A binding site rich in arginine and lysine, with exposed backbone and a few hydrocarbon side chains in between, poses a mixed chemical problem. A partner has to accommodate positive charge, replace hydrogen bonds to water and fit the nonpolar patches all at once. Here the target was a peptidase S24/S26A/S26B/S26C domain-containing protein from unclassified Elusimicrobiota, possibly a single domain of it, and the binder was an antibody Fv. All structures and binding outcomes were predicted by computer, and none was measured.

Target sequence: MVLKAFRLEGSSMRPLFRAGDTALVAPSRLGRGDCAVYRAGGRALLHRVAGFAGDRVVLRDDGWELPPHAVHPRHILGRVVSRNPLKSGLPGYAWFLARGLLKWLRKNPSSRN

Starting heavy-chain and light-chain sequences: VH: QVQLLESGAELARPGASVKLSCKASGYTFTDYDMQWVRQRPGQGLEWIGAIDPYDGGTRYSQKFKGKATLTADTSSSTASMQLSSLASEDSAVYYCARLGASFDYWGQGTSVTVSS VL: DIQMTQSPSSLSASLGGKVTITCKANQDIEELLAWYQHKPGKGPRLLIYYTNYLQSGISSRFSGSGSGRDYSFSISNLEPEDAATYYCLQIKNLPATFGGGTKLEIK

This is the structural model for those sequences.
């Protein structure tokens, strides 16, 4: 298994990934809650695996600012490898969903009751 | 086999510019960022900057902004660094290195000597 | 910027022995730490990456450990070819920064 480093830009994956951070990836299968690096328009981007649509990987930012989008597996450069449990697997998926719930609650204060 | 071949030693006068090259072979050039690192005499290693050969995007250490300019030529699989307005403190060995999981393959180094 | 404090700056050891070198970061670098061997007239050689992964073709006499801010590197069963300067490197965030180096002499 060969690991490869990618430099990150932007803030859509804060607080777990910050601008200028490095992510290591491995060429392995993706599951919900993993983070993936992929190419779009010549740039390497990093987002959370929210699910799957047919043979495509559905990715979304941890900030929940952008809509989910489907990416063909040929554009996936790898699965993020980290010792932080919130960056992959079931703990990562729970974290990701909690971020979405917190954003929804801020926009809908009456539902907190 | 991954190999990075750096250009030959440079002797320059103060105020001149030099262009160092790093020719890559044994891998797909556009798949890996290229790093540049300096070692001044008697000193440790110091990161200068990086270039993504896929789109030409660059990053520089703040210390080297305005001093170093990084380019890449995909047709020749060659990364280059131009050092401008040379001064005696720019005398050093300059390395290119590929970014794999870390800086995994390095060139032999190019010596730059700036003297009057 | 992330600062790496490497120690000791130099050491001497006997053939067949073991040495340990440390690097301390001034902030959490999330195990994104590598170790390099550097000999005069050559480019640095990657030994260990991601704290404890051995680079392909590198002897298992080299090892690494650590987490957070504190990292260690060891060479066991020292050989004459191990005489070199060793550096740590963090790539957690830009600028990438090296430790100050450790010059190892073999008696």
């Amino acid at each position: 298994m060969v690991l490869k480093a990618f430099r990150l830009e932007g803030s859509s994956m804060r607080p777990l990934f910050r601008a200028g951070d490095t992510a290591l990836v491995a060429p392995s299968r993706l599951g919900r809650g993993d983070c993936a690096v992929y190419r779009a328009g010549g740039r390497a981007l990093l987002h959370r695996v929210a699910g799957f649509a047919g043979d495509r990987v559905v990715l979304r930012d941890d900030g929940w600012e952008l809509p989910p989008h489907a990416v063909h597996p040929r554009h996936i450069l790898g699965r993020v490898v980290s010792r932080n449990p919130l960056k992959s697997g079931l703990p990562g998926y729970a974290w990701f969903l909690a971020r979405g719930l917190l954003k929804w609650l801020r926009k809908n204060p009456s539902s907190r009751n | 086999q991954v190999q990075l071949l750096e250009s030959g030693a440079e002797l320059a006068r103060p105020g001149a510019s030099v262009k160092l090259s790093c020719k890559a072979s044994g891998y797909t050039f556009t798949d890996y960022d290229m790093q540049w690192v300096r070692q001044r005499p008697g000193q440790g290693l110091e990161w200068i900057g990086a270039i993504d050969p896929y789109d030409g995007g660059t990053r520089y250490s703040q210390k080297f902004k305005g001093k170093a300019t990084l380019t890449a030529d995909t047709s020749s699989s060659t990364a280059s660094m131009q050092l401008s307005s040379l001064a005696s403190e720019d005398s050093a060995v300059y390395y290119c290195a590929r970014l794999g999981a870390s800086f995994d393959y390095w060139g032999q180094g190019t010596s730059v000597t700036v003297s009057s | 910027d992330i600062q790496m404090t490497q120690s000791p700056s130099s050491l001497s050891a006997s053939l067949g022995g073991k040495v340990t070198i440390t690097c301390k970061a001034n902030q959490d670098i999330e195990e994104l730490l590598a170790w390099y061997q550097h000999k005069p007239g050559k480019g640095p050689r990657l030994l260990i990456y991601y704290t404890n992964y051995l680079q392909s073709g590198i002897s298992s006499r080299f090892s690494g450990s650590g987490s957070g801010r504190d990292y260690s590197f060891s060479i066991s069963n020292l050989e004459p070819e191990d005489a070199a300067t060793y550096y740590c490197l963090q790539i957690k965030n830009l600028p990438a920064t090296f430790g100050g180096g450790t010059k190892l002499e073999i008696k």

Residues are numbered sequentially along each chain, without an antibody numbering scheme. In the starting model, the heavy chain lay against target K4 and A5 and reached target E9, R39 and G42. The light chain covered target L3, R7, A19 through T22, L24, R83 and K87. Each step applied a set of swaps to the running best.

## Step 1: Heavy-chain Y54L, light-chain Y50M

Heavy-chain Y54L and light-chain Y50M, applied to the starting design, yielded a far looser predicted binder. In CDR-H2, Y54 had rested on target R39 and G42. In CDR-L2, Y50 had packed against target L24 and R83 and hydrogen-bonded to the R83 backbone. Leucine and methionine offer neither a flat ring nor a hydroxyl, which may have mattered, but the variant could not be placed reliably and the swaps could not be judged separately.

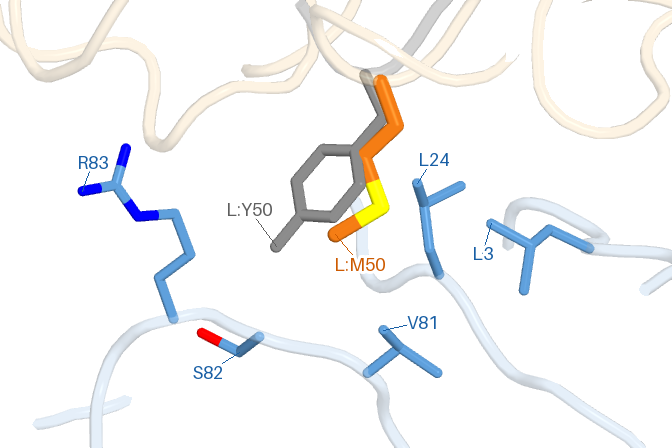
Light-chain Y50M near target L3, L24, V81, S82 and R83, with the old side chain gray, the new one orange and the target's residues blue. Each close-up shows one of several predicted models, with close polar atoms joined by dashes; the text counts only contacts that most of the models share.

## Step 2: Heavy-chain G100Y, light-chain Y53R

What heavy-chain G100Y with light-chain Y53R did to predicted binding was reduce it sharply. G100 in CDR-H3 had made a backbone-to-backbone hydrogen bond with target A5, and Y53 in CDR-L2 had covered target L3. No trustworthy complex emerged. A ring in place of glycine could have obstructed the close backbone approach, and arginine would have been a poor cover for leucine.

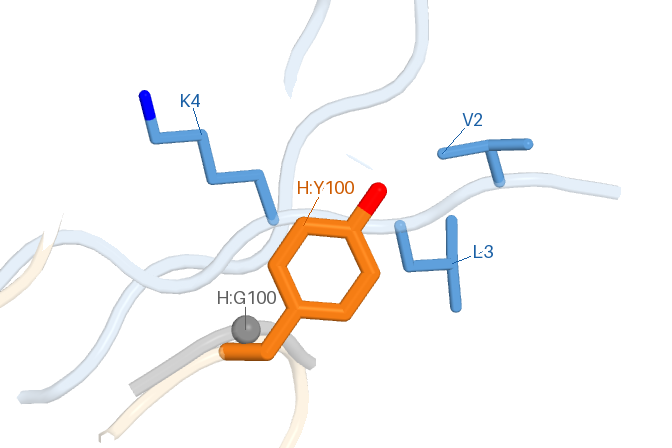
Heavy-chain G100Y beside target V2, L3 and K4.

## Step 3: Light-chain E31D and L32I

Against the running best, light-chain E31D with L32I likely lost heavily on predicted binding. These CDR-L1 neighbors had packed against target R83 and L24, respectively. Both swaps looked conservative, yet aspartate has less reach than glutamate and isoleucine branches nearer the backbone than leucine. The model settled on no dependable arrangement, leaving the cause open.

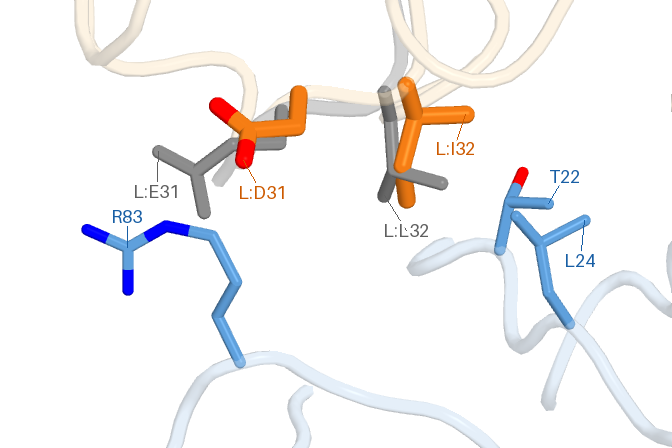
Light-chain L32I and E31D with target T22, L24 and R83.

## Step 4: Light-chain N52D and I91T

When light-chain N52D and I91T were introduced, the predicted complex was weaker. In CDR-L2, D52 turned a hydrogen bond with target R83 into a salt bridge. In CDR-L3, T91 kept the backbone hydrogen bond to target T22 but lost the packing that isoleucine had supplied. Light-chain K92 added a backbone bond to T22, while heavy-chain Y54 left target R39. The new polar contacts may not have repaid the lost packing.

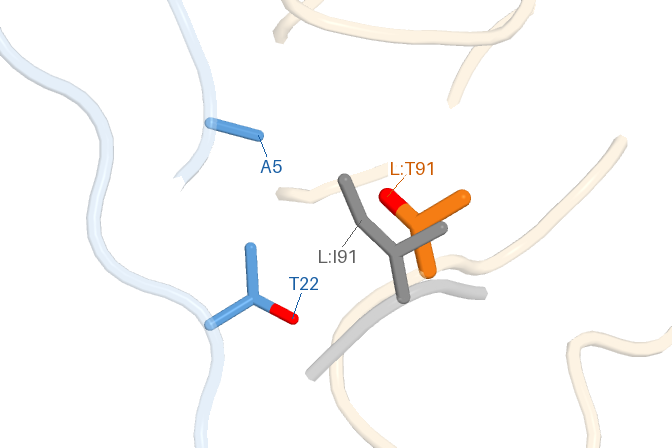
Light-chain I91T near target A5 and T22.

## Step 5: Light-chain E30D and Y50P

Once light-chain E30D and Y50P were adopted, the binder was predicted to hold the target far more loosely. E30 in CDR-L1 had formed a salt bridge with target K87, which a shorter acid might struggle to reach. Proline removed the Y50 ring from target L24 and R83 and would also have constrained the loop. Either could have contributed, as the variant's position on the target was uncertain.

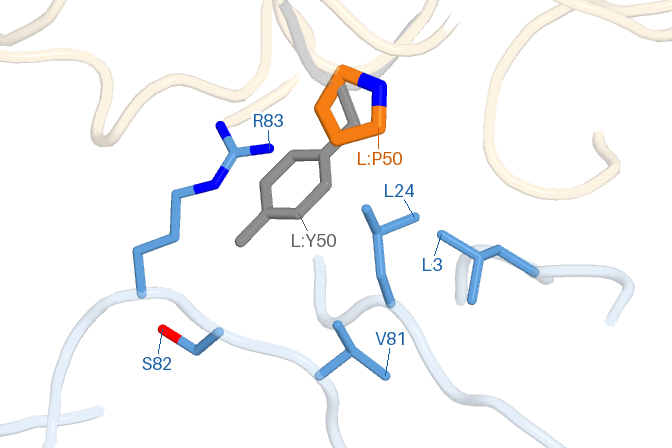
Light-chain Y50P, laid onto the earlier design's pose, near target L3, L24, V81, S82 and R83.

## Step 6: Light-chain T51S and N93R

With light-chain T51S and N93R in place, the binder was predicted to outbind the running best. Position 51 in CDR-L2 only grazed target R83 before and after. In CDR-L3, N93 had packed on target G20 and hydrogen-bonded to target D21 and the A19 backbone. R93 kept the A19 bond, formed a salt bridge with D21 and lay against target R18 despite their like charges. Light-chain Y50 gained packing on target V81 but lost its bond to the R83 backbone.

Pairing with an acid on this largely basic surface was the plausible source of the gain, though it was not tested alone. Both swaps were carried forward.

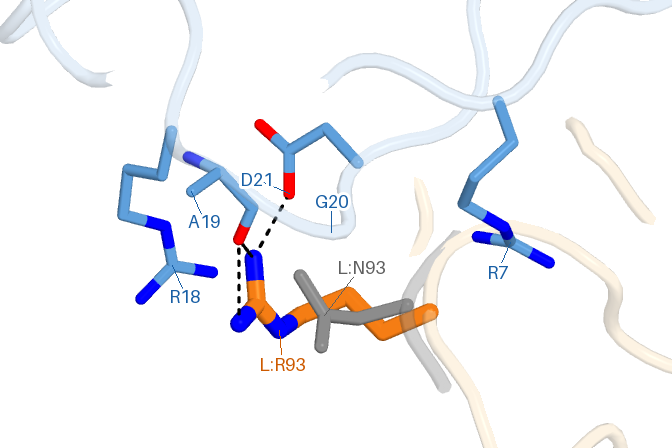
Light-chain N93R with target R7, R18, A19, G20 and D21.

## Step 7: Four swaps across both chains

Heavy-chain Y32R with light-chain E31K, Y49F and R93Q yielded a much looser binder in the prediction. Y32 in CDR-H1 had packed on target K4, and E31 on target R83, so both replacements brought positive charge toward positive charge. Framework Y49, on target L3, lost only its hydroxyl, while glutamine could not preserve the salt bridge to target D21. Electrostatics offered a reasonable explanation, but there was no reliable structure to check it against.

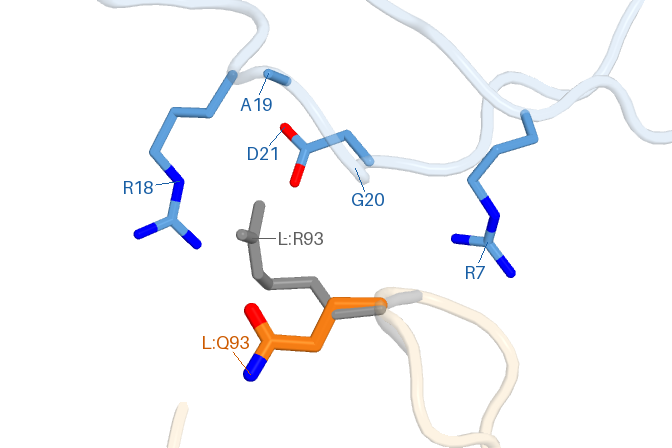
Light-chain R93Q, superimposed on the earlier design's pose, with target R7, R18, A19, G20 and D21.

## Step 8: CDR-H1, CDR-H3 and CDR-L1

What heavy-chain D31E and L99T with light-chain E31R and L32F did to computed binding was reduce it greatly. Heavy-chain D31 had bonded to target K4 through its backbone, and L99 had packed on target A5. Threonine offered less nonpolar surface, R31 set another cation near target R83, and phenylalanine needed more room than leucine over target T22 and L24. The binding geometry was unresolved, so no single swap could be blamed.

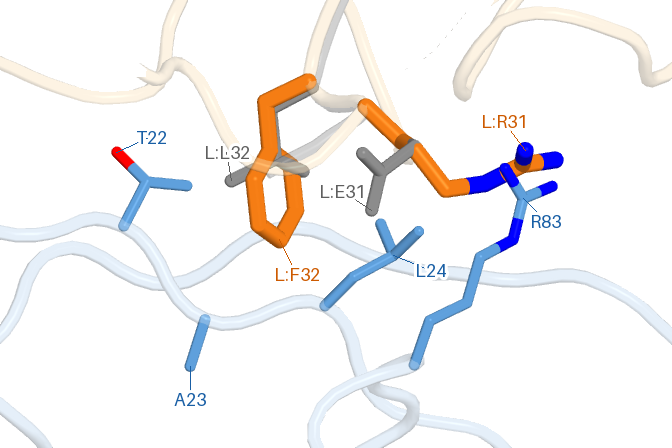
Light-chain L32F and E31R, overlaid on the earlier design's pose, near target T22, A23, L24 and R83.

## Step 9: Heavy-chain Y54E, light-chain L94D

Against the running best, heavy-chain Y54E with light-chain L94D likely won on predicted binding. Y54 had been touching target G42, whereas E54 made no lasting contact. In CDR-L3, D94 kept leucine's packing against target R7 and added a salt bridge. Light-chain Y50 also gained hydrogen bonds with target R83, and light-chain K92 no longer sat close to target R18.

An acid suited R7, particularly with heavy-chain R59 adding positive charge nearby, although E54 may also have helped through overall charge. Both swaps joined the running best.

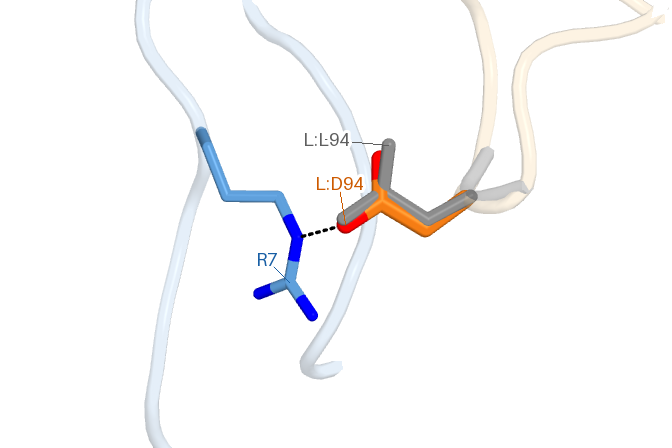
Light-chain L94D beside target R7.

## Step 10: CDR-H3, CDR-L2 and CDR-L3

When heavy-chain A101L and light-chain N52D, R93N and D94L were introduced, the modelled complex was far weaker. A101 in CDR-H3 had packed on target L3 and paired with its backbone, an approach that leucine might have crowded. D52 offered an acid to target R83, but the two reversions removed the charges that had bridged to target D21 and R7. The prediction gave no firm placement.

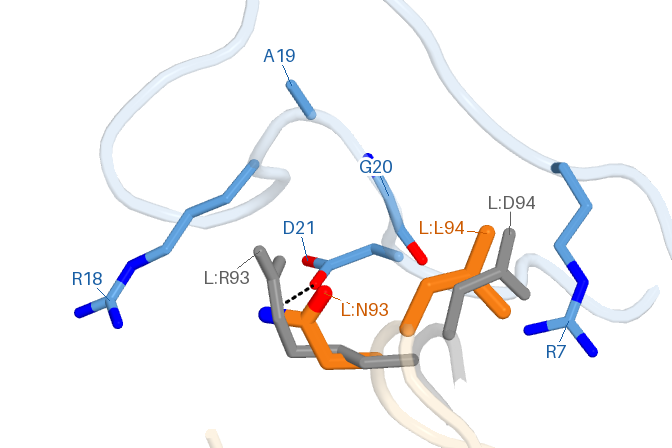
Light-chain R93N and D94L with target R7, R18, A19, G20 and D21.

## Step 11: Heavy-chain A101I, light-chain R93N

Once heavy-chain A101I and light-chain R93N were adopted, predicted binding became much looser. I101 still packed on target L3 but lost the backbone hydrogen bond. N93 bonded to target A19, G20 and D21, without the salt bridge or the packing on target R18. Light-chain Y50 left target V81 and light-chain Y53 left L3, although light-chain I91 and D94 gained contacts with target T22 and G20, respectively. The extra bulk at heavy-chain 101 may have disturbed the fit around L3.

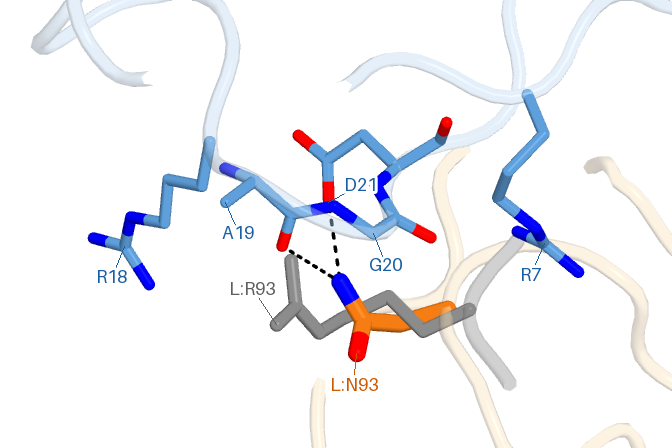
Light-chain R93N near target R7, R18, A19, G20 and D21.

## Step 12: Light-chain S51G and N52D

With light-chain S51G and N52D in place, the binder appeared to match the running best in predicted binding. Glycine gave up a marginal touch on target R83, D52 replaced a hydrogen bond to it with a salt bridge, and light-chain R93 lost its packing on target G20. An ion pair must pay for displacing water, which may explain why this one brought no evident benefit. Neither swap was kept.

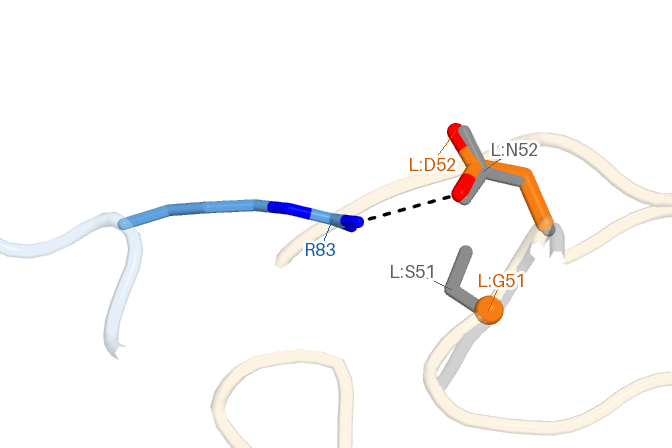
Light-chain N52D and S51G beside target R83.

## Step 13: Light-chain R93N and D94Y

Light-chain R93N and D94Y yielded a looser predicted binder. N93 hydrogen-bonded to target D21 and the G20 backbone but no longer reached target R18 or A19. Y94 packed on target R7 without pairing its charge. Both salt bridges were gone, and neutral contacts with the same partners apparently could not replace them.

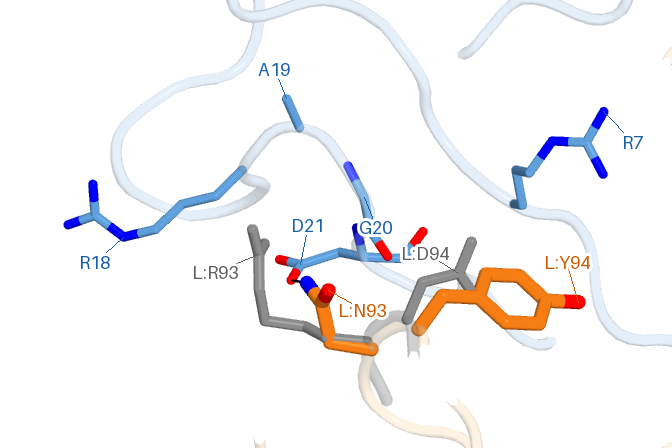
Light-chain R93N and D94Y with target R7, R18, A19, G20 and D21.

## Step 14: Heavy-chain R59Q, light-chain Y50L

What heavy-chain R59Q with light-chain Y50L did to predicted binding was reduce it. Q59 in CDR-H2 stayed against target R7 and removed a like-charge pairing. L50 retained only target L24, losing tyrosine's packing on target V81 and R83 and its hydrogen bonds to R83. Light-chain N52 and Y53 also let go of R83 and target L3, respectively. These losses around CDR-L2 probably outweighed the charge relief and the new contacts of heavy-chain E54 with target R39 and light-chain D94 with target G20.

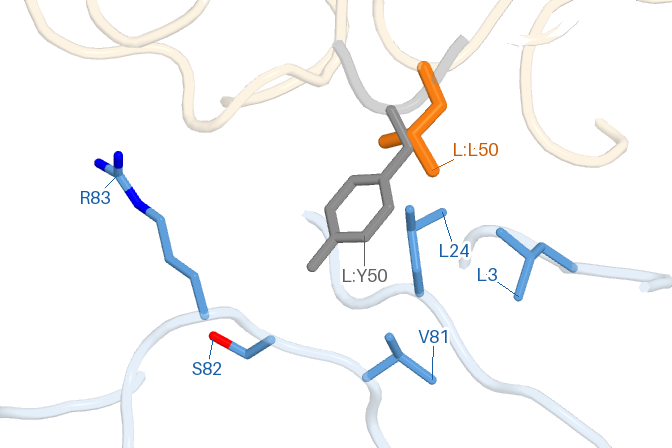
Light-chain Y50L among target L3, L24, V81, S82 and R83.

## Step 15: Light-chain N52D and Y53V

Against the running best, light-chain N52D with Y53V likely tied on predicted binding. D52 again bridged to target R83, and light-chain S51 gained a hydrogen bond to it. V53 gave up the ring's packing on target L3 and merely brushed R83. The changes may have cancelled, or each may have mattered little. The running best was retained.

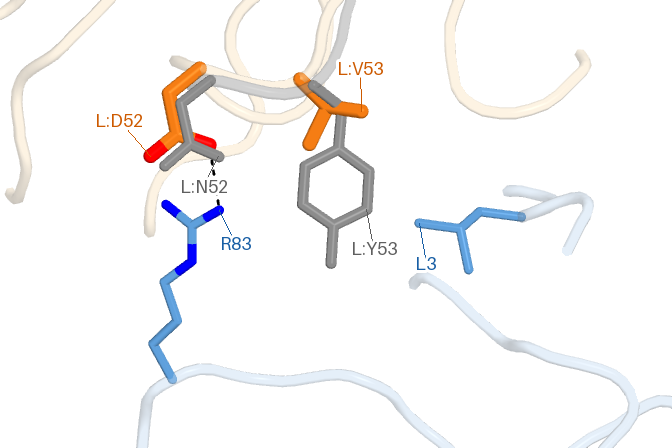
Light-chain N52D and Y53V with target L3 and R83.

## Step 16: Four conservative swaps

When heavy-chain D31E and S102T and light-chain L32I and Y49F were introduced, the predicted complex was tighter. Heavy-chain E31 kept the backbone bond to target K4, and T102 in CDR-H3, like serine, had no persistent target contact. I32 still packed on target T22 and L24, and F49 on target L3. Elsewhere, light-chain S51 gained a hydrogen bond to target R83, and light-chain K92 a backbone bond to T22.

The swapped residues' own contacts did not explain the gain. All four were carried forward, including three seen earlier in losing combinations, a reminder that a group's failure does not condemn each member.

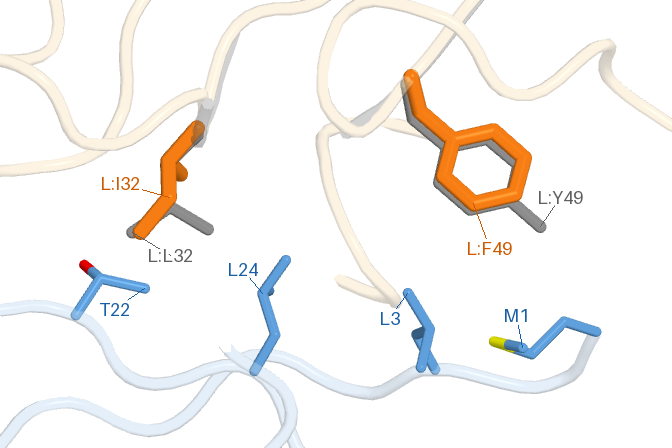
Light-chain L32I and Y49F with target M1, L3, T22 and L24.

## Step 17: Light-chain E30W and R93D

Once light-chain E30W and R93D were adopted, the binder was expected to bind far more loosely. Tryptophan removed the acid that had paired with target K87. Aspartate at 93 might have suited target R18, but it put a negative charge where arginine had bridged to target D21. No convincing complex was found, so both explanations remained inferences.

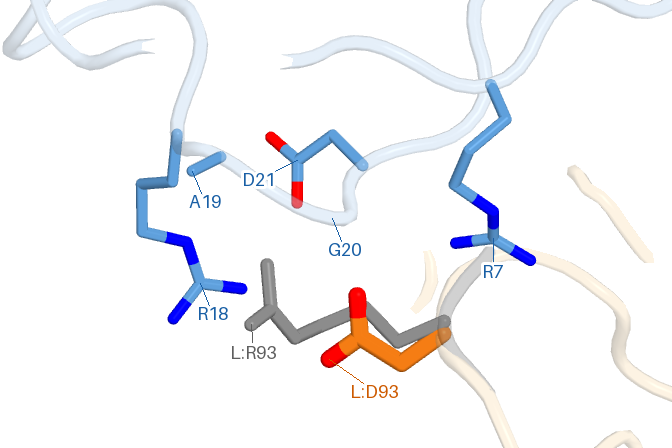
Light-chain R93D, placed on the earlier design's pose, near target R7, R18, A19, G20 and D21.

## Step 18: Light-chain F49Y and R93N

With light-chain F49Y and R93N in place, the binder was predicted to underperform the running best. Either ring at 49 packed on target L3. N93 again traded the target D21 salt bridge for a hydrogen bond and lost target R18 and A19. Light-chain K92 shed a backbone bond to target T22 and its closeness to target K87, while light-chain I91 gained packing on T22. The loss of arginine was the likelier cause, though it was not isolated.

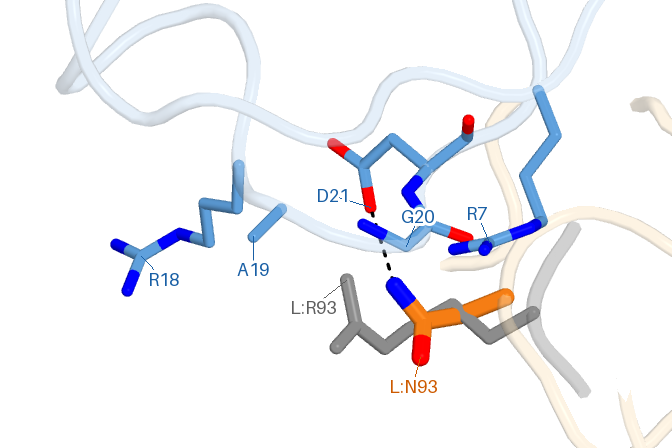
Light-chain R93N beside target R7, R18, A19, G20 and D21.

## The resulting design

The best design overall came from step 16. It carried heavy-chain D31E, Y54E and S102T and light-chain L32I, Y49F, T51S, N93R and L94D. Its interface was modelled with confidence, and its predicted binding was far better than that of the starting design.

Final sequences: VH: QVQLLESGAELARPGASVKLSCKASGYTFTEYDMQWVRQRPGQGLEWIGAIDPEDGGTRYSQKFKGKATLTADTSSSTASMQLSSLASEDSAVYYCARLGATFDYWGQGTSVTVSS VL: DIQMTQSPSSLSASLGGKVTITCKANQDIEEILAWYQHKPGKGPRLLIFYSNYLQSGISSRFSGSGSGRDYSFSISNLEPEDAATYYCLQIKRDPATFGGGTKLEIK

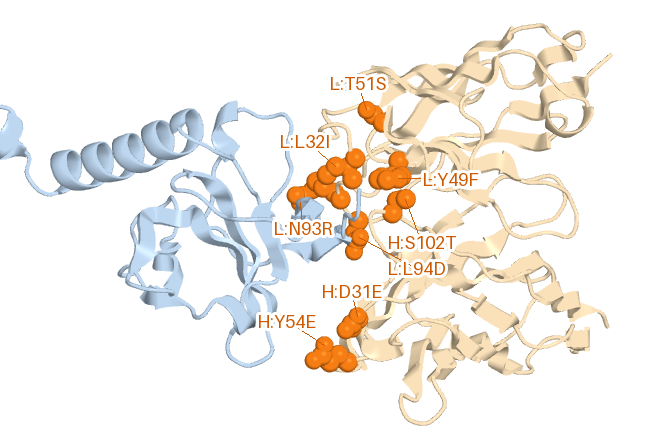
The whole final complex, with the target pale blue, the binder pale orange and side chains that differ from the start as orange spheres.

## What the target asked of a binder

The predictions favored charges matched to individual partners: light-chain R93 and K92 at target D21, D94 at target R7, and E30 at target K87. Every replacement of R93 accompanied a predicted loss, though always alongside other swaps. An acid at light-chain 52 formed a salt bridge without evident advantage.

On the nonpolar surface, they favored tyrosine at light-chain 50, spanning target L3, L24, V81 and R83, with an aliphatic side chain at light-chain 32 and a ring at 49. Light-chain I91 was best left in place, while Y53 seemed more negotiable. Small residues at heavy-chain 100 and 101 appeared to allow backbone pairing with target A5 and L3.

The predictions disfavored combinations that enlarged those small residues, removed the light-chain Y50 ring, neutralized or reversed the CDR-L3 charges, shortened the CDR-L1 acids, or added cations facing target K4 and R83.